The target was a knottin (scorpion toxin type) from Lupinus, with the sequence: MAEAFVKKMTLFIVVTLLVWKIQPAECNALNYPLSPCSQPDCMDNCKRILRELYIIGFCANISSCICIYI

The starting binder was a nanobody, numbered sequentially like the target: DVQLVESGGGLVHPGGSLRLSCAASGRTSNIRVMGWFRQAPGKDREFVAAIILRSGSTYYADSVQGRFTISRDNDKNSVYLQMNSLKPEDTAVYYCAAAVVEYDDGELKVEEYWGRGTQVTVSS

The predicted pose of the binder on its target:
């Protein structure tokens, strides 16, 4: 009885740890001052700064670019 | 691939409210960010709102901060834009967008998907 419970708990722990190891990192954001901010310029600057970590960039206003990254 | 379908657009008087919906279908498990952009006639497409699907963190253009609320329903693969206190300058075609992130040989690849848009008109 307790042996089956322990095996299920052990499997759950191992699967949870494996999922954590193989899941993509959570996305983060940074605010990049960019004046004037245009959508293409914001994305280009986000790509330059963040390189392989870059996901997307967008202008919050005329002077602020938000970069989303891993 | 991913398909995005917007709904909920329409005509409303200034000060009114609308709720836009965007349903994602297809290979939705790798969508990391969804959001809304808009384009008024003769203007460039501009950012409105975005949400990171896993954390629920939200981002807004300053022009809509406090008036618009983006939300998600991960079970329905959907995002929503609650638009309150609408102004004539909010008149535009609203597009749903999604960023799909995949790992390919340890390298991140990002694909952007766009809906066809839904018209929002704020007029007396």
């Amino acid at each position: 009885m307790a042996e089956a419970f322990v095996k299920k708990m052990t499997l759950f722990i191992v699967v949870t740890l494996l999922v954590w190891k193989i899941q993509p990192a959570e996305c983060n954001a940074l605010n990049y001052p960019l004046s004037p901010c245009s959508q293409p310029d914001c994305m280009d600057n986000c790509k330059r700064i963040l390189r392989e970590l870059y996901i997307i960039g967008f202008c919050a206003n005329i002077s602020s670019c938000i970069c989303i990254y891993i | 691939d991913v398909q995005l379908v917007e709904s909920g657009g329409g005509l409303v008087h200034p000060g009114g409210s609308l709720r836009l919906s965007c349903a994602a279908s297809g290979r939705t498990s790798n969508i990391r960010v969804m959001g809304w952009f808009r384009q008024a006639p003769g203007k460039d497409r501009e950012f409105v709102a975005a949400i990171i699907l896993r954390s629920g963190s939200t981002y807004y253009a300053d022009s809509v901060q406090g008036r618009f609320t983006i939300s998600r329903d991960n079970d329905k693969n959907s995002v929503y834009l609650q638009m309150n206190s609408l102004k004539p300058e909010d008149t535009a075609v609203y597009y749903c967008a999604a960023a799909v992130v995949e790992y390919d040989d340890g390298e991140l690849k990002v694909e952007e998907y766009w809906g066809r848009g839904t018209q929002v008109t704020v007029s007396s």

All structures and outcomes below were computed rather than measured, and real binding may differ.

The first mutant carried R32I in CDR1, where the arginine had hydrogen-bonded to the backbone of target A25 and rested against C27. Its predicted binding was weaker than that of the parent sequence. No reliable pose emerged, so the lost hydrogen bond was only a possible cause, and R32 was retained.

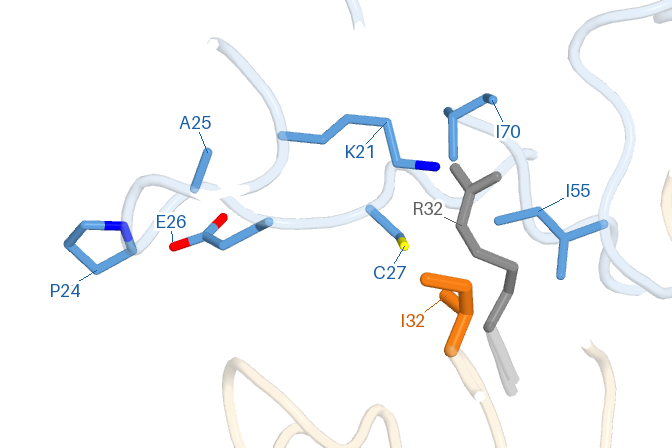
R32I, with the old side chain in gray, the new one in orange and target residues, including A25, E26 and C27, in blue. Throughout, dashed lines are the polar contacts of just the one model drawn; some don't hold up in repeat predictions, and the text doesn't count them.

I52L altered a CDR2 residue that lay against target C27. Following this mutation, the binder was expected to bind about as strongly as before. Leucine kept that contact and also reached target I68, suggesting that either aliphatic shape fitted. It was not adopted.

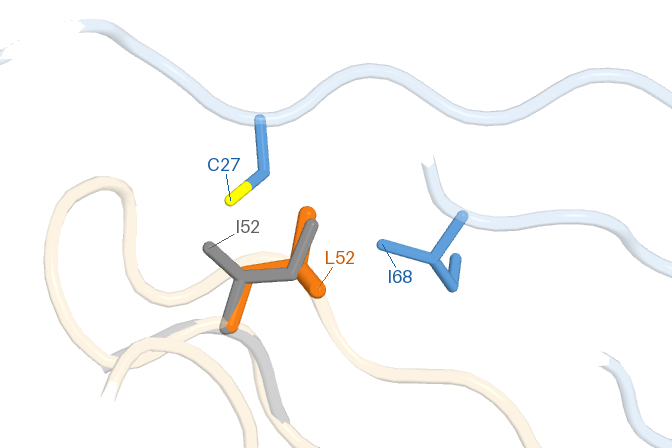
I52L beside target C27 and I68.

V33S replaced a CDR1 valine that only grazed target I55 and I68. Compared with the parent sequence, it produced far looser predicted binding and was discarded. The complex could not be modelled with confidence. Such light contacts did not explain the loss, although valine may have supported the loop or shielded nonpolar surface.

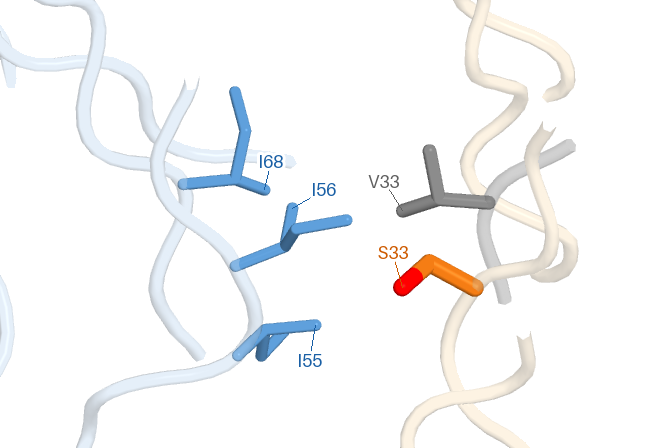
V33S near target I55, I56 and I68.

R54K changed a CDR2 arginine that hydrogen-bonded to the backbone of target P24 and touched E26. With it, the modelled binder gripped the target about equally well. Lysine kept the bond and leaned on P24 instead, so either long cationic side chain apparently served. The parent sequence was kept.

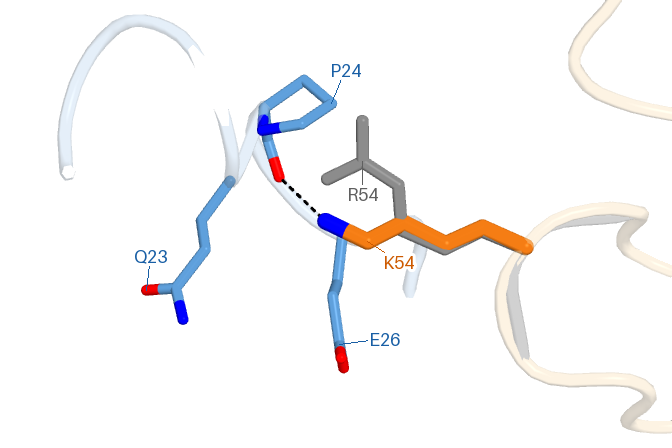
R54K with target Q23, P24 and E26.

L108K replaced a CDR3 leucine in contact with target I70. Relative to the parent sequence, predicted binding improved. Lysine still met I70, touched target L53 and hydrogen-bonded to the backbone of E52, L53 and Y54, although binder R54 lost its bond to target P24. Its aliphatic stem probably stood in for leucine while its amine engaged exposed carbonyls. L108K was carried forward.

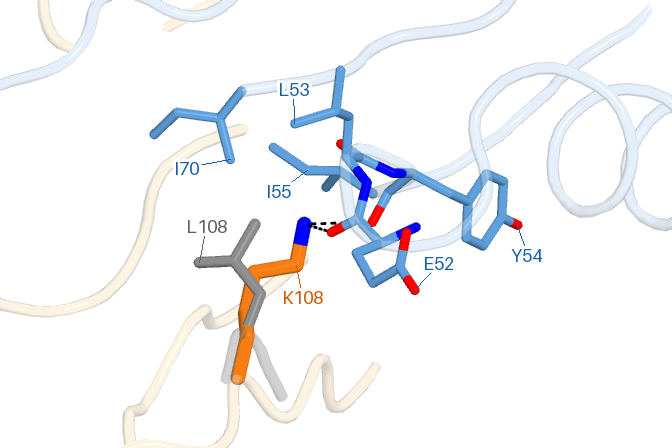
L108K alongside target E52, L53, Y54 and I70.

N30G+E107R changed a CDR1 and a CDR3 residue, neither in steady contact with the target. Modelled in the complex, this mutant was seemingly a stronger binder, and it became the parent sequence. The new residues made no steady contacts either, leaving the gain unexplained and neither mutation individually creditable.

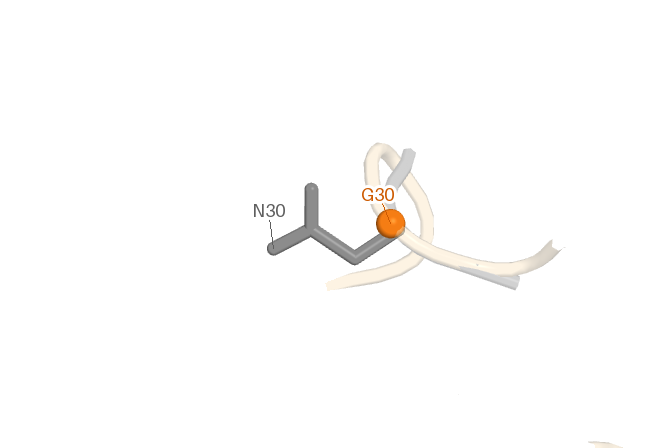
N30G, with no target residue close enough to draw.

V110S replaced a CDR3 valine that sat against target I55. The mutant's computed binding was stronger than that of the parent sequence. Serine hydrogen-bonded to the backbone of target Y54, and binder E112 gained a hydrogen bond to Y54 and contact with I56, while binder R32 drew back from target C27. A small polar side chain may have let CDR3 settle along the target backbone. V110S was retained.

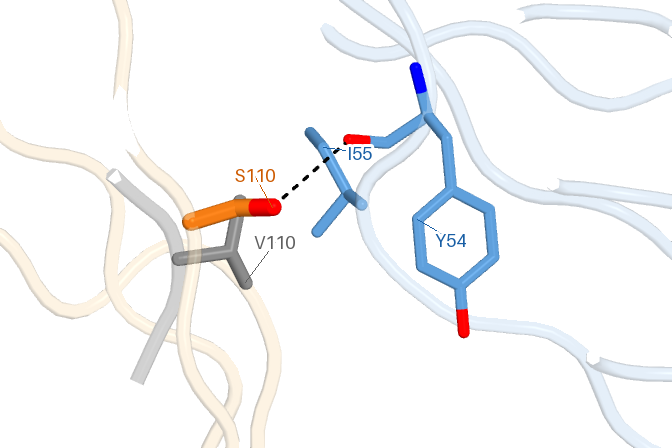
V110S next to target Y54 and I55.

In R32V+A99N, the original arginine only brushed target C27 and I70, while the CDR3 alanine contacted target I56. Following these mutations, the binder was predicted to bind more weakly, and both were dropped. V32 met target C27 and N99 met target I55 and I56, but binder S110 and E112 lost their hydrogen bonds to target Y54. The larger residue at 99 may have displaced CDR3, though neither mutation was tested alone.

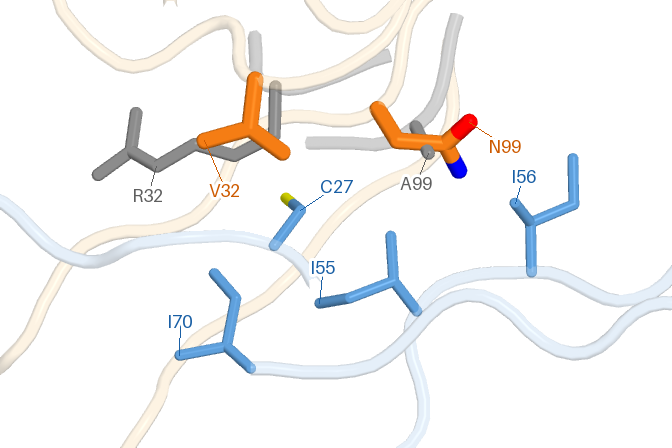
R32V+A99N among target C27, I55, I56 and I70.

R54K was tried again, now with the arginine simply resting on target P24. Compared with the parent sequence, it produced equivalent predicted binding and was not kept. Lysine made only glancing contact with target P24 and E26, and binder R32 returned to target C27. The choice between these basic residues again seemed unimportant.

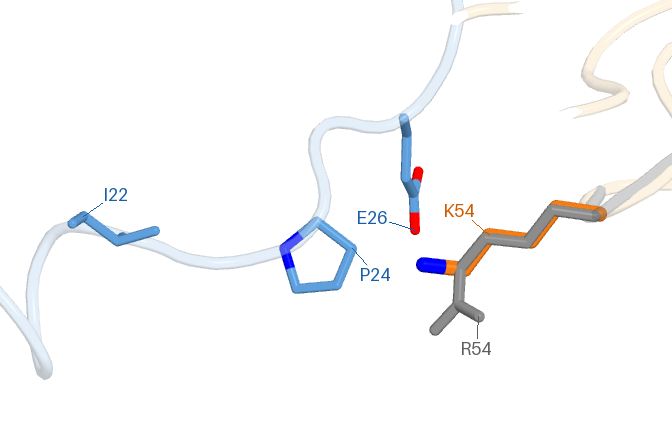
R54K near target I22, P24 and E26.

S110E exchanged the serine that bonded to the backbone of target Y54. With it, the modelled binder gripped the target less well, so serine stayed. Glutamate lay against Y54 without that bond, and binder E112 also lost its bond to Y54. A likely reason was that a carboxylate cannot donate a hydrogen bond to a backbone carbonyl.

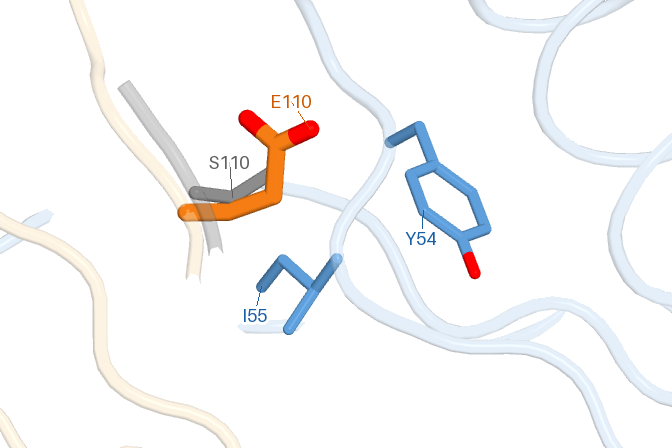
S110E beside target Y54 and I55.

A99T altered the CDR3 alanine that touched target I56. Relative to the parent sequence, predicted binding deteriorated, and alanine was retained. Threonine contacted target I55 instead, binder F47 left target C59, and the bonds from binder S110 and E112 to target Y54 disappeared. The same losses had accompanied R32V+A99N, suggesting little room at position 99.

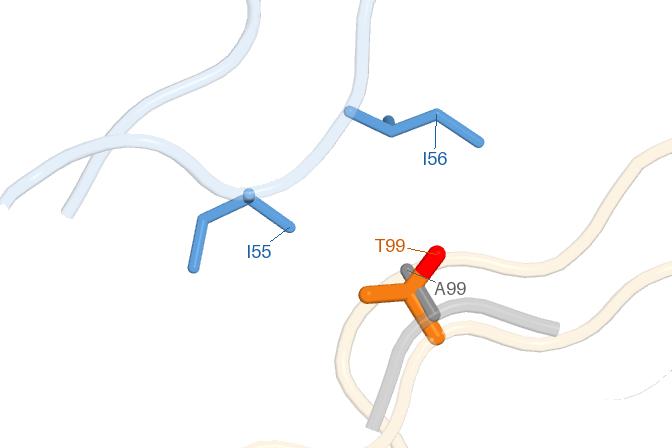
A99T with target I55 and I56.

G30N+K108L+S110V restored starting residues. G30 had no steady contact, K108 bonded to the backbone of target E52, L53 and Y54, and S110 bonded to that of Y54. Modelled in the complex, the mutant was seemingly a far weaker binder and was rejected. Leucine and valine made only nonpolar contacts, with target I70 and I55 respectively, and binder A99 and E112 lost their hold on the target. This supported the inferred value of polar contacts along that backbone.

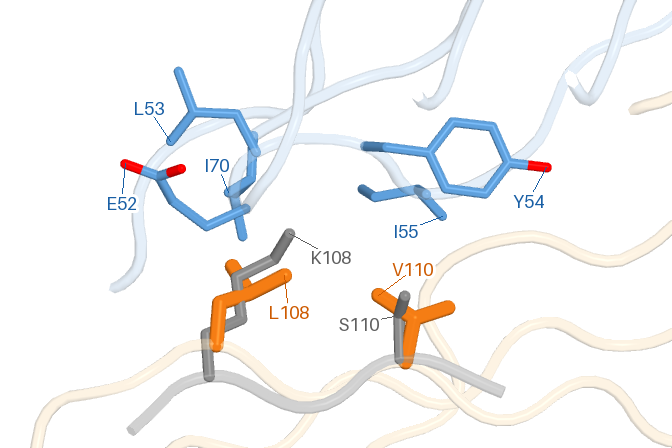
K108L+S110V along target E52 to I55 and I70.

E111S changed a CDR3 glutamate with no lasting target contact. The mutant's predicted binding was on par with that of the parent sequence. Serine found no partner either, so the position probably lay outside the interface. The mutation was not adopted.

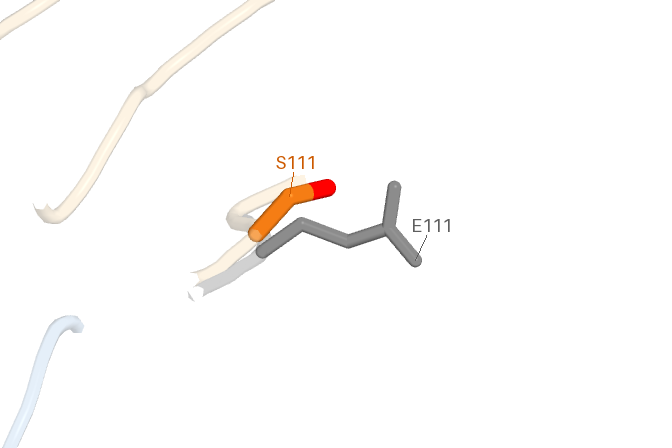
E111S, with no target residue near enough to show.

Y59R replaced a CDR2 tyrosine nestled among target A29, F58, I66 and I68. Following this mutation, the binder was expected to bind far more weakly. Arginine kept only the F58 contact, and binder K108 lost touch with target I70. A flexible, charged side chain presumably covered this hydrophobic sheet poorly compared with an aromatic ring. Y59 was kept.

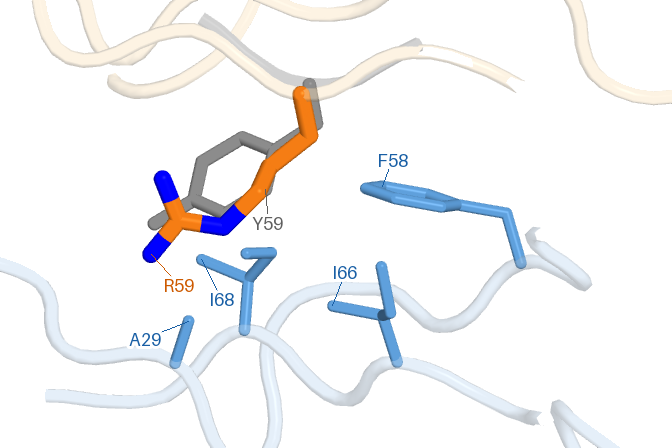
Y59R facing target A29, F58, I66 and I68.

In R54K+Y103E+E112L, the old arginine touched target P24, the CDR3 tyrosine had no steady contact, and E112 bonded to target Y54 and touched I56. Compared with the parent sequence, the combination produced tighter predicted binding and was carried forward. L112 lay against target M43 and I56, K54 met target E26, and E103 made no steady contact. Binder R32 gained a salt bridge to target E26 and contact with I55, while binder K108 lost its bonds to target E52 and Y54. Leucine plausibly suited its nonpolar neighbours, but its contribution was not isolated.

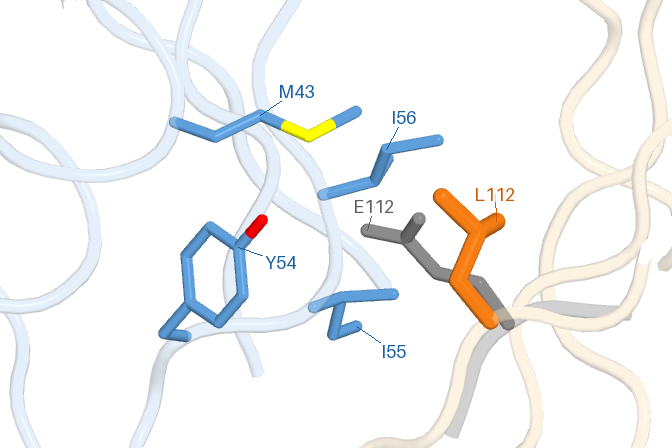
E112L among target M43, Y54, I55 and I56.

V101I enlarged a CDR3 valine that contacted target I55 and I70. With it, the modelled binder gripped the target much as before. Isoleucine touched only I55, and binder S110 lost its bond to target Y54, so the contacts did not explain the neutral result. Valine was retained.

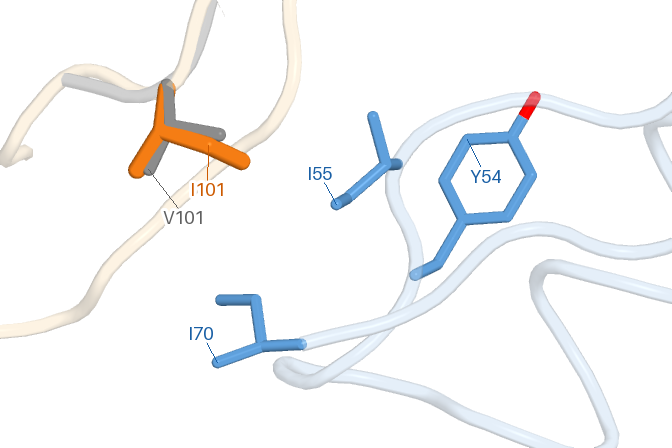
V101I near target Y54, I55 and I70.

In A50I+S110K+L112V, the CDR2 alanine had touched target F58, the serine had bonded to the backbone of target Y54 and I55, and the leucine had met target M43 and I56. Relative to the parent sequence, predicted binding deteriorated sharply, and the mutant was discarded. I50 still touched F58, K110 bonded to the backbone of target E52 and Y54, and V112 reached only I56. Binder R32 lost its salt bridge to target E26. Crowding at 50 or 110, or the shorter reach at 112, could each have contributed.

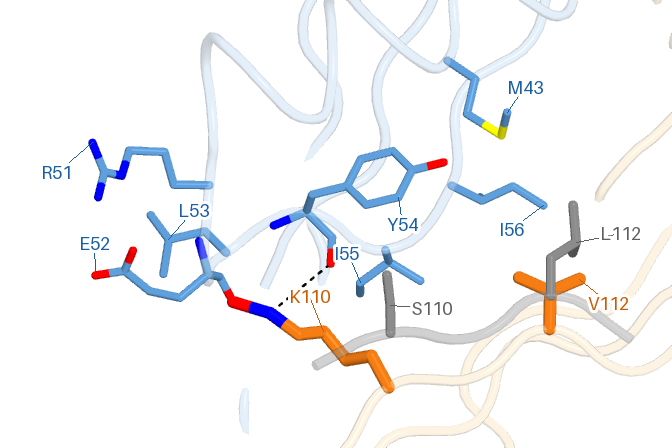
S110K+L112V with target M43, E52, Y54, I55 and I56.

The best design carried N30G+R54K+Y103E+E107R+L108K+V110S+E112L and was predicted to bind far better than the starting nanobody, with a confidently modelled interface. Its sequence was: DVQLVESGGGLVHPGGSLRLSCAASGRTSGIRVMGWFRQAPGKDREFVAAIILKSGSTYYADSVQGRFTISRDNDKNSVYLQMNSLKPEDTAVYYCAAAVVEEDDGRKKSELYWGRGTQVTVSS

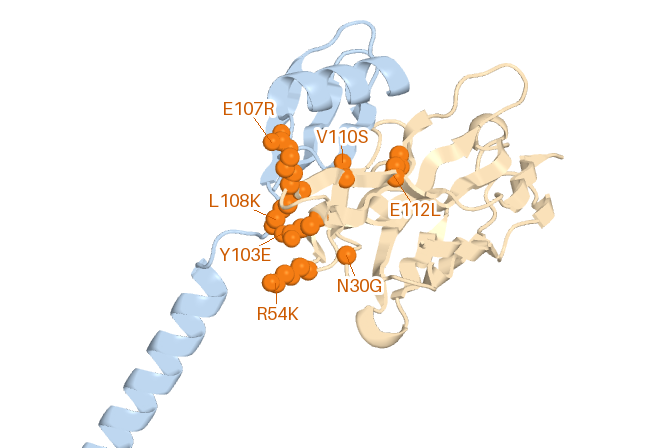
The final complex, with the target in pale blue, the binder in pale orange and the side chains that differ from the start as orange spheres.

Overall, the predictions favored a binder that covered the target's hydrophobic strands and offered polar groups to the adjoining loop. Aromatic binder Y59 spanned target A29, F58, I66 and I68, with binder F37, F47 and A50 also meeting F58, and binder D62 hydrogen-bonding to target A60 and N61. Nonpolar binder V33, A99, V101 and L112 covered target I55, I56 and M43. In CDR3, the predictions preferred serine at 110, which bonded to the target backbone, and lysine at 108, although the lysine ultimately kept only its contact with target I70. Binder R32 and R107 formed salt bridges with target E26 and E52, respectively, in the final model. The predictions disfavored arginine at binder position 59, serine at 33, a branched aliphatic residue at 32, glutamate at 110 and added bulk at 99.